Researcher: The target is biotin--[acetyl-CoA-carboxylase] ligase from Bacillota: MFTIYAFDEVSSTNDVLKQQYHIYQDHSVILAHKQTKGRGRFDRVWESQEDLTFSILLKNNYPNELIAPLSVVFALKQYGIQTSVKWPNDILIHGKKLCGILIESIYEGNEKVATVIGIGINLSKKDNLLTKADYVSLPKEELLQKILIQYDQLMMAKSSFLLSSISQYSYLSGRSILLDGIIWKVDGIEEHGYLRVHHQDTIRLLKSEEITLEAIYEKE

The starting design is a 66-residue minibinder: MIEVIIRQDDNYITFVLRKQMPGPPVILLPIVYHEPGDDIERLIEEGLREALEAHREVLEEVARRQ

This is the structural model for those sequences.
Amino acid sequence: MFTIYAFDEVSSTNDVLKQQYHIYQDHSVILAHKQTKGRGRFDRVWESQEDLTFSILLKNNYPNELIAPLSVVFALKQYGIQTSVKWPNDILIHGKKLCGILIESIYEGNEKVATVIGIGINLSKKDNLLTKADYVSLPKEELLQKILIQYDQLMMAKSSFLLSSISQYSYLSGRSILLDGIIWKVDGIEEHGYLRVHHQDTIRLLKSEEITLEAIYEKE
Amino acid sequence: MIEVIIRQDDNYITFVLRKQMPGPPVILLPIVYHEPGDDIERLIEEGLREALEAHREVLEEVARRQ
Repeated sequence: MFTIYAFDEVSSTNDVLKQQYHIYQDHSVILAHKQTKGRGRFDRVWESQEDLTFSILLKNNYPNELIAPLSVVFALKQYGIQTSVKWPNDILIHGKKLCGILIESIYEGNEKVATVIGIGINLSKKDNLLTKADYVSLPKEELLQKILIQYDQLMMAKSSFLLSSISQYSYLSGRSILLDGIIWKVDGIEEHGYLRVHHQDTIRLLKSEEITLEAIYEKE
Repeated sequence: MIEVIIRQDDNYITFVLRKQMPGPPVILLPIVYHEPGDDIERLIEEGLREALEAHREVLEEVARRQ
């Protein structure tokens, strides 16, 4: 059961839950109509003001790196909207950024006690983003509910279903990337949300926390 | 007054509960899963009763945090 707390304005939906996770129960959702200090990966600014922005608090462990993007992809598919997952944290429509995902862990000492999953979806045209972006024109509340229903179902799914599903929607799979001066071929997204790449006989598993991709090349 | 929207899909029933109140709205989204052959009317009746109780409990908890 999700409990949604709808605010007109907060600094960041992730920060509300990270600072107050003792107060909120498991499966709490912070929905905000405006974020004054919205965040992306590496503390980058989320420059969206009229979009669907929410965070989910989970006090148990799930493969959220697979579930979170799939929850959005599957919810949008119900509207006939086809999207792809650009590892590690973007959902694309027509090759342009539609959605950003930010997963943050909460620790007490060395023990992980919760996860916060922030999701932001563009619902209106943006003129001033640093990257190419796109949008979908959908009702916020209905879209939120569809995403949460998909999230709940995916939390019960087998790992094999999650892996096969994310592979179907993976934007980078079959492309090459530039990393550390080497061109790597992308195999796909693996368990724990790692990106599997290879160069000749060398295989690497890339972790989203440690890597910024230098370039992405088209499929041959 | 509590607004309740009940939706039935192939394998689940959802209850959207919203109360009009001063301050930020609190919305519950309980999900009840079902199988072919289940008594859907019974699941709706039980699910709704449990959802209304959970909603009251959440509102009492929110009030205590003030």

How does it sit?

Modeller: All structures and binding effects here are computed, so experiments might disagree. The binder's third strand pairs with a target strand: Pro25, Ile27 and Leu29 form backbone hydrogen bonds with target Ala6, Ile4 and Phe2. Binder side chains also cover a target helix between Glu141 and Met156.

Researcher: D10P replaces a binder loop aspartate with no stable target contact. What is the expected effect?

Modeller: Essentially none on binding, so the starting design remains the current lead. Proline makes no lasting contact either.

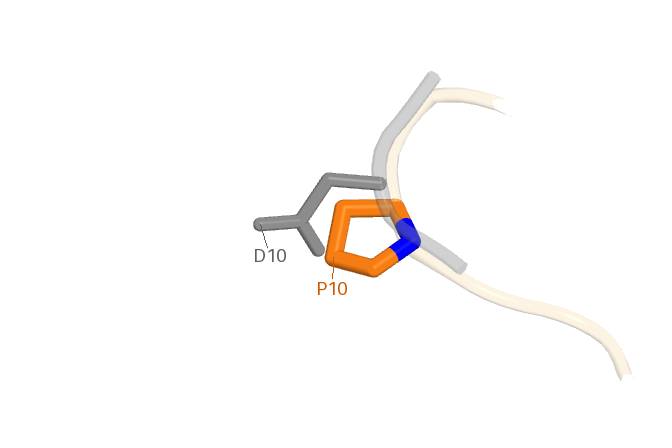
D10P, old side chain gray and new orange, with no target residue (otherwise blue) near enough to draw. Only one of the repeated predictions is pictured each time, with dashes for its possible hydrogen bonds; some don't hold up in repeat predictions, and the text doesn't count them.

Researcher: Binder Leu28 rests against target Met1 and Thr3. Does L28V raise binding?

Modeller: It doesn't; predicted binding falls sharply. The mutant has no reliable placement, perhaps because shorter, beta-branched valine covers those residues poorly.

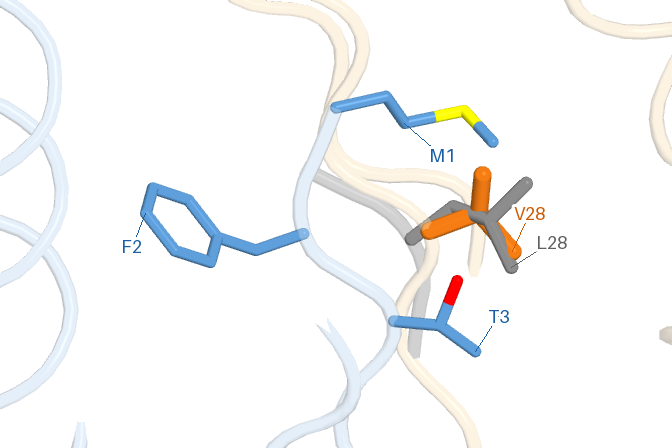
L28V overlaid on the earlier pose, with target Met1, Phe2 and Thr3.

Researcher: Should I27M with L28Y go into affinity maturation? Binder Ile27 pairs and packs with target Ile4, beside Leu28 on Met1 and Thr3.

Modeller: No; they seem to undermine modelled binding severely. No dependable pose emerges. The new shapes may disturb strand pairing, though neither can be blamed alone.

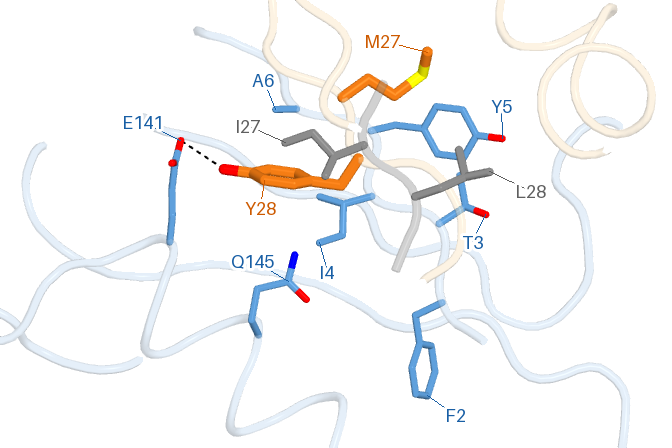
I27M and L28Y, with target Phe2 through Ala6, Glu141 and Gln145.

Researcher: Binder Arg18 forms a salt bridge with target Glu141; Leu29 pairs with Phe2 and touches Gln145 and Leu148. Does R18L with L29P improve or spoil binding?

Modeller: It is predicted to spoil it badly, leaving the pose uncertain. Leucine cannot form the salt bridge, and proline lacks the backbone NH used in strand pairing; either could be responsible.

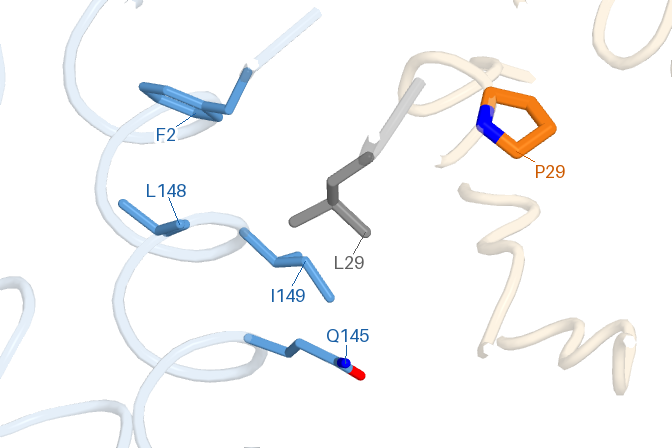
L29P overlaid on the earlier pose, with target Phe2, Gln145, Leu148 and Ile149.

Researcher: What should I expect from D9E with P30F? Binder Asp9 has no persistent contact, and Pro30 lies against target Met1.

Modeller: They are expected to enhance binding, and this mutant becomes the current lead. Glu9 stays free, Phe30 keeps the Met1 contact, and binder Leu29 gains packing against target Phe2. Removing proline may regularize the strand, although neither replacement is isolated.

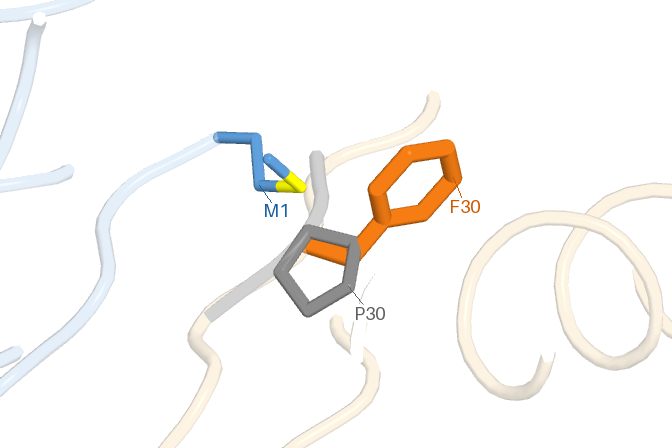
P30F beside target Met1.

Researcher: Binder Leu28 now touches target Met1, and Val58, on the binder's helix, touches Thr3. Say whether L28M with V58G raises binding.

Modeller: It doesn't; it lowers predicted binding. Met28 reaches target Met1 and Thr3, and binder Val62 meets Tyr5, but Gly58 only grazes Tyr5. Glycine probably sacrifices packing and helix stability.

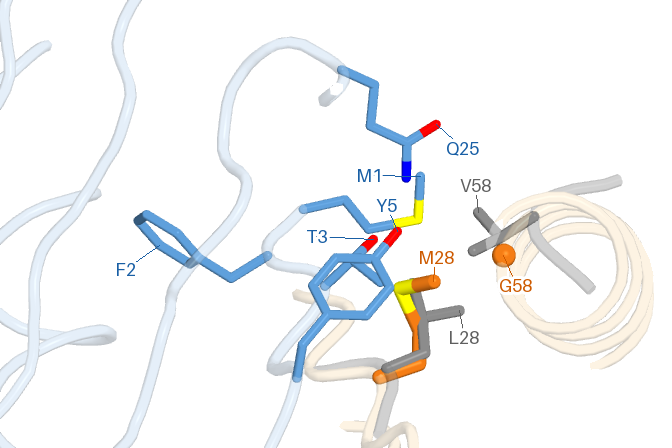
L28M and V58G, with target Met1, Thr3, Tyr5 and Gln25.

Researcher: Should Y12I with L29I advance? Binder Tyr12 covers target Ile149, while Leu29 nestles against Phe2 and Leu148.

Modeller: No; computed binding weakens. Ile12 meets target Gln153 instead. Ile29 keeps its backbone bond but shifts onto Ile4 and Gln145, suggesting a poorer fit between the target's strand and helix.

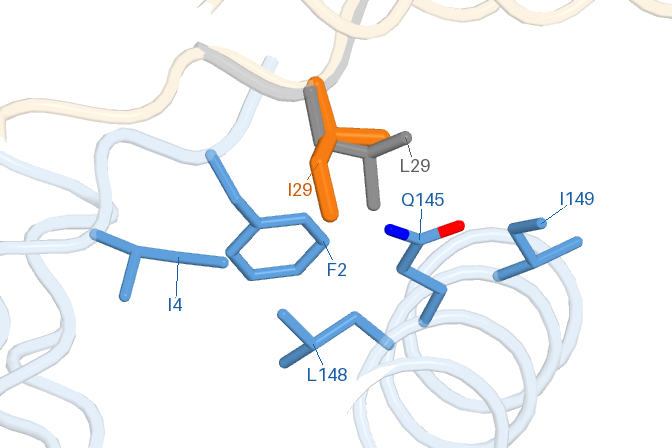
L29I among target Phe2, Ile4, Gln145, Leu148 and Ile149.

Researcher: Binder Asn11 brushes target Gln153 from a loop, and Val26 contacts Tyr5. Does N11W with V26S help or harm?

Modeller: It harms predicted binding greatly. Trp11 rests on Gln153 and Ser26 still meets Tyr5, but binder Pro24 loses target Phe7. Small, polar serine may suit this aromatic patch poorly, though tryptophan could contribute.

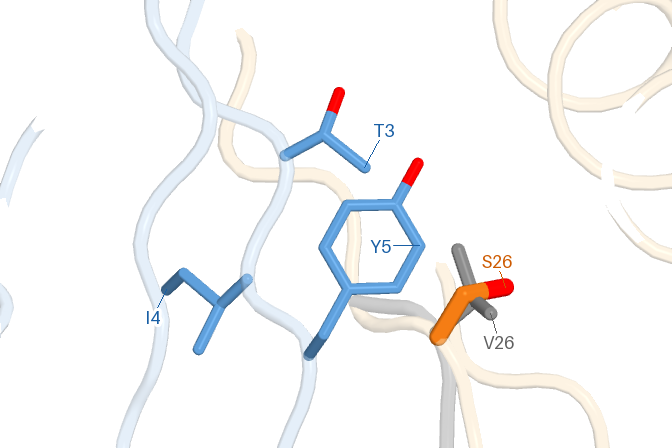
V26S with target Thr3, Ile4 and Tyr5.

Researcher: Binder Pro25 pairs with and leans on target Ala6. What is the expected effect of P25F?

Modeller: Stronger predicted binding, making this the current lead. Phe25 retains only the backbone bond, while binder Pro24, Val58 and Val62 take over from Val26 against target Tyr5. Losing proline plausibly lets this end of the strand settle better.

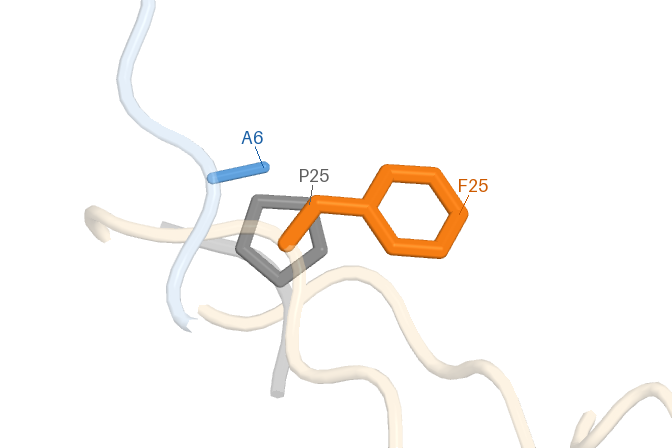
P25F beside target Ala6.

Researcher: Glu61, on the binder's helix, skims target Ile23. Does E61D raise binding?

Modeller: It doesn't; modelled binding is flat, so Glu61 stays. Aspartate keeps the charge and is equally peripheral.

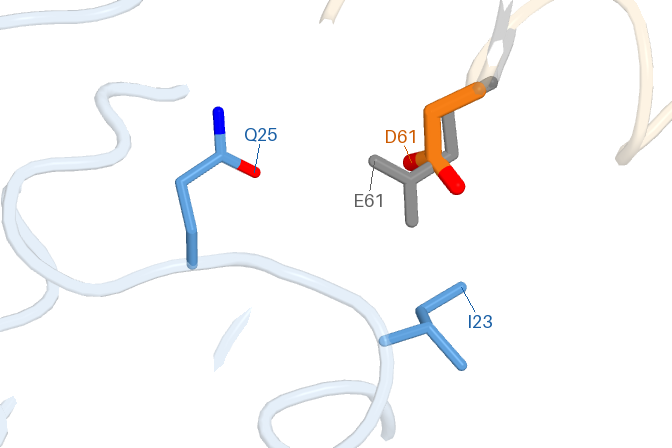
E61D with target Ile23 and Gln25.

Researcher: Binder Pro24 sits in a loop against target Tyr5 and Phe7; Arg65 touches Ile23 and hydrogen-bonds to its backbone. Should P24D with R65M go forward?

Modeller: No; they seem to undermine predicted binding severely. Asp24 merely brushes target Ala6, and Met65 touches Ile23 without the hydrogen bond. Binder Tyr33 gains packing on target Asp152, but the lost aromatic contacts and bond probably outweigh that.

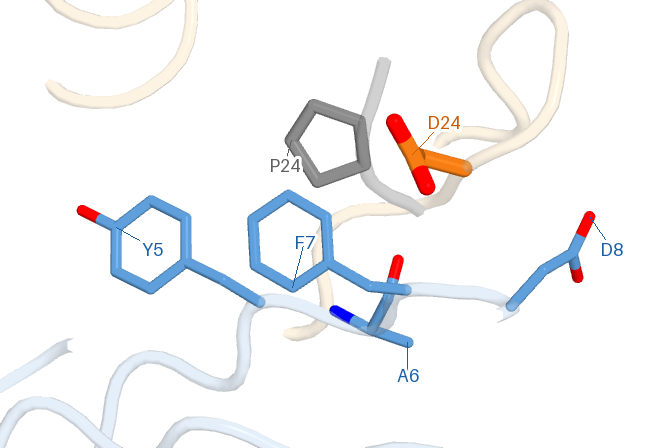
P24D with target Tyr5, Ala6, Phe7 and Asp8.

Researcher: Ile5, in the binder's first strand, has no stable contact, and Phe25 pairs with target Ala6. Does I5T with F25L improve or spoil binding?

Modeller: It is predicted to improve it, and both join the current lead. Thr5 stays off the interface, while Leu25 keeps the bond and adds packing against Ala6. Leucine may fit more snugly, but the credit cannot be divided.

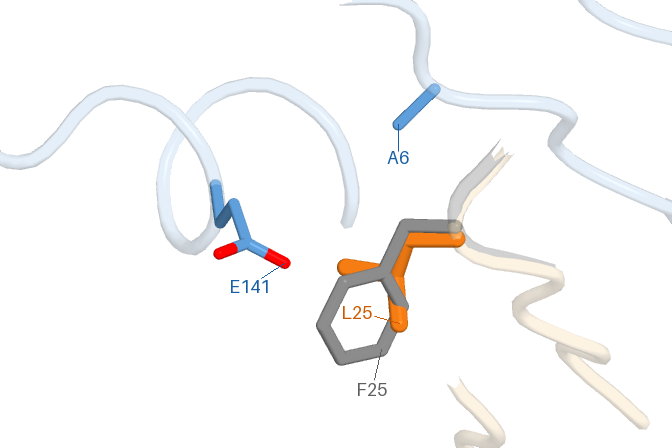
F25L with target Ala6 and Glu141.

Researcher: What is expected of L29Y with I31R? Binder Leu29 contacts target Phe2 and Leu148, and Ile31 contacts Ile149 and Asp152.

Modeller: Binding is expected to diminish greatly. Tyr29 keeps the backbone bond and Leu148 but trades Phe2 packing for Ile4 and Gln145; Arg31 retains only Ile149. Binder Tyr12, Thr14 and Val16 lose the target helix, suggesting that the bulkier side chains push the sheet away.

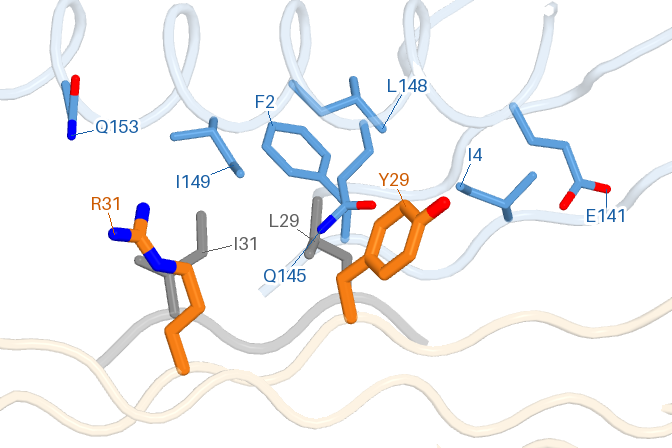
L29Y and I31R, with target residues including Phe2, Ile4, Gln145, Leu148 and Ile149.

Researcher: Binder Phe30 lies on target Met1. Say whether F30V raises binding.

Modeller: It doesn't; computed binding is level, and Phe30 stays. Valine also touches Met1, and binder Leu28 regains target Thr3, so an aromatic ring appears unnecessary.

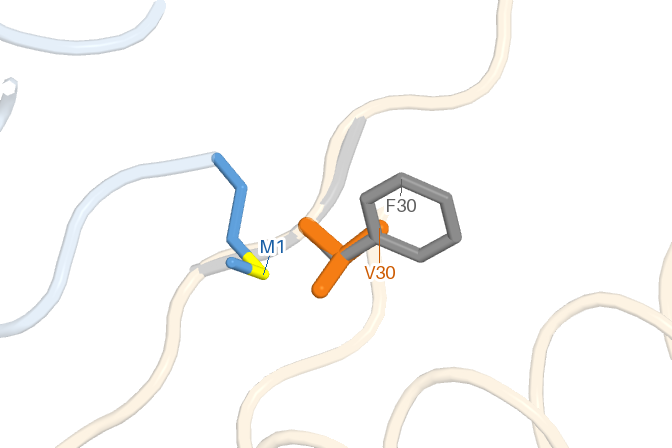
F30V beside target Met1.

Researcher: Neither binder Arg7 nor Asp10 holds a target contact in the current lead. Should R7T with D10P enter maturation?

Modeller: Optional; predicted binding seems unaffected, and they are not carried forward. Neither new residue engages the target.

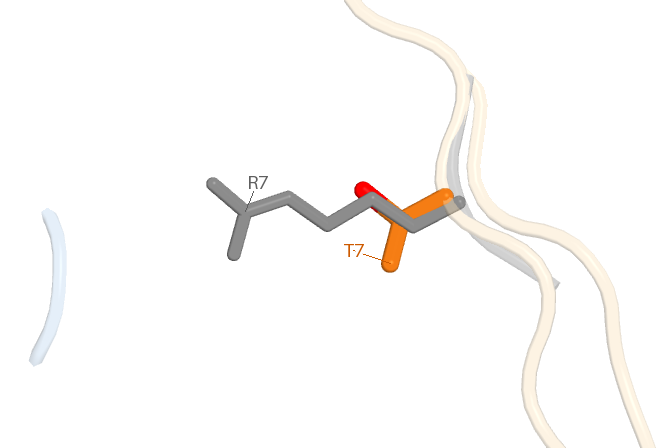
R7T, with no target residue near enough to draw.

Researcher: Binder Val58 rests on target Thr3 and Tyr5. Does V58I tend to improve or spoil binding?

Modeller: Neither, by prediction, so valine remains. Isoleucine has the same partners, and its extra carbon apparently adds little.

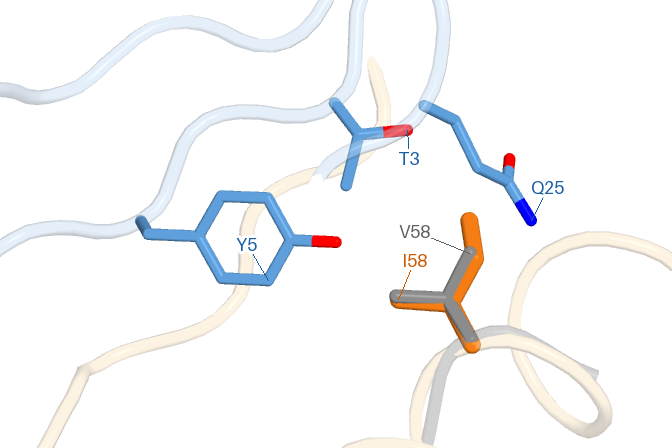
V58I with target Thr3, Tyr5 and Gln25.

Researcher: Binder Pro24 covers target Tyr5 and Phe7, and Leu25 pairs and packs with Ala6. What should P24I with L25W do?

Modeller: They are expected to have little effect on binding; the current lead stands. Ile24 keeps both aromatic partners, while Trp25 keeps only the backbone bond, so packing on Ala6 may be dispensable.

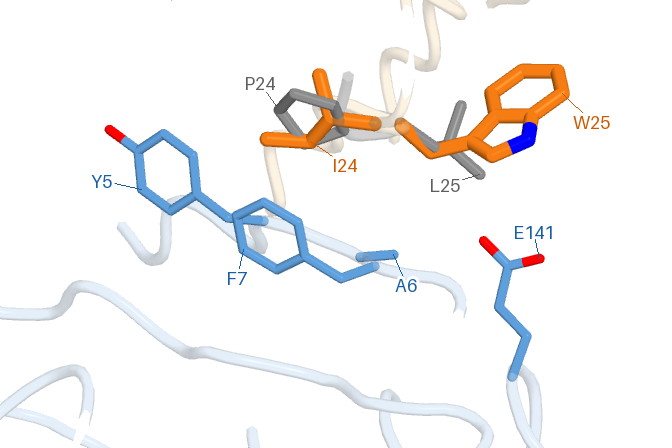
P24I and L25W, with target Tyr5, Ala6, Phe7 and Glu141.

Researcher: Binder Ile27 contacts target Ile4 and Glu141, and Phe30 contacts Met1. Does I27V with F30L raise binding?

Modeller: It doesn't; modelled binding is about the same, so neither is kept. Val27 loses Glu141 but still pairs and packs with Ile4, while binder Leu30 and Glu50 touch target Met1. Preserving the strand contacts seems sufficient.

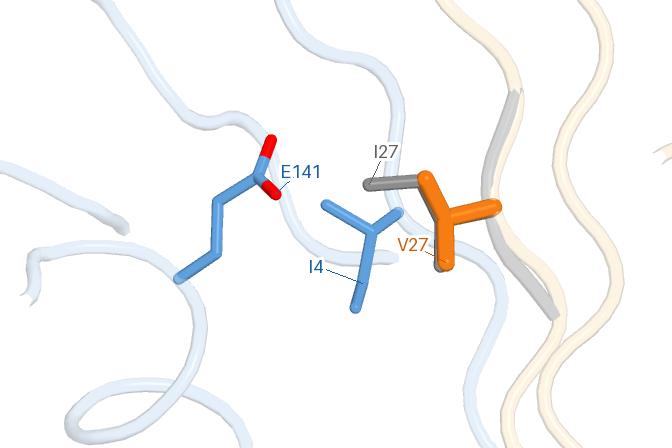
I27V with target Ile4 and Glu141.

Researcher: Which design is best overall?

Modeller: The one carrying I5T, D9E, P25L and P30F, predicted to bind far better than the start, with a confidently modelled interface: MIEVTIRQEDNYITFVLRKQMPGPLVILLFIVYHEPGDDIERLIEEGLREALEAHREVLEEVARRQ

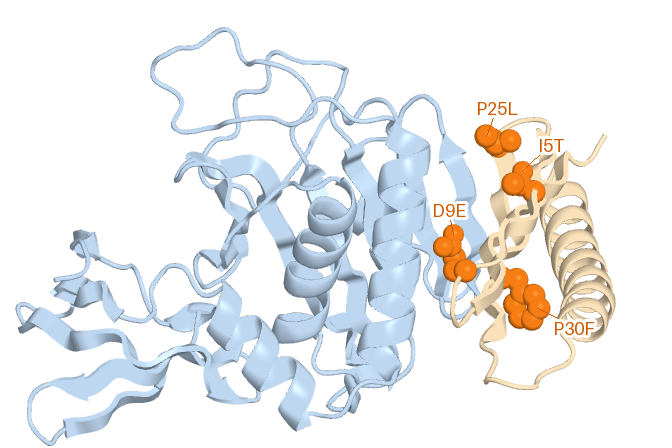
The final complex, target pale blue and binder pale orange, with side chains differing from the start as orange spheres.

Researcher: What does this target want from a binder?

Modeller: The predictions favor an edge strand whose positions 25, 27 and 29 pair with target Ala6, Ile4 and Phe2. They prefer leucine at binder positions 28 and 29, and hydrophobic residues other than proline at 25 and 30, where size is flexible. Isoleucine or valine suits 27 and 58, and a nonpolar residue at 24 covers target Tyr5 and Phe7.

Against the target helix, the best design retains Tyr12, Thr14 and Ile31 on Ile149, Tyr33 on Asp152, and Arg18 opposite Glu141, though their individual worth is untested.

The predictions argue against valine at binder position 28. Less certainly, since these replacements come in pairs, they disfavor reshaping 29, arginine at 31, polar residues at 24 or 26, and glycine at 58.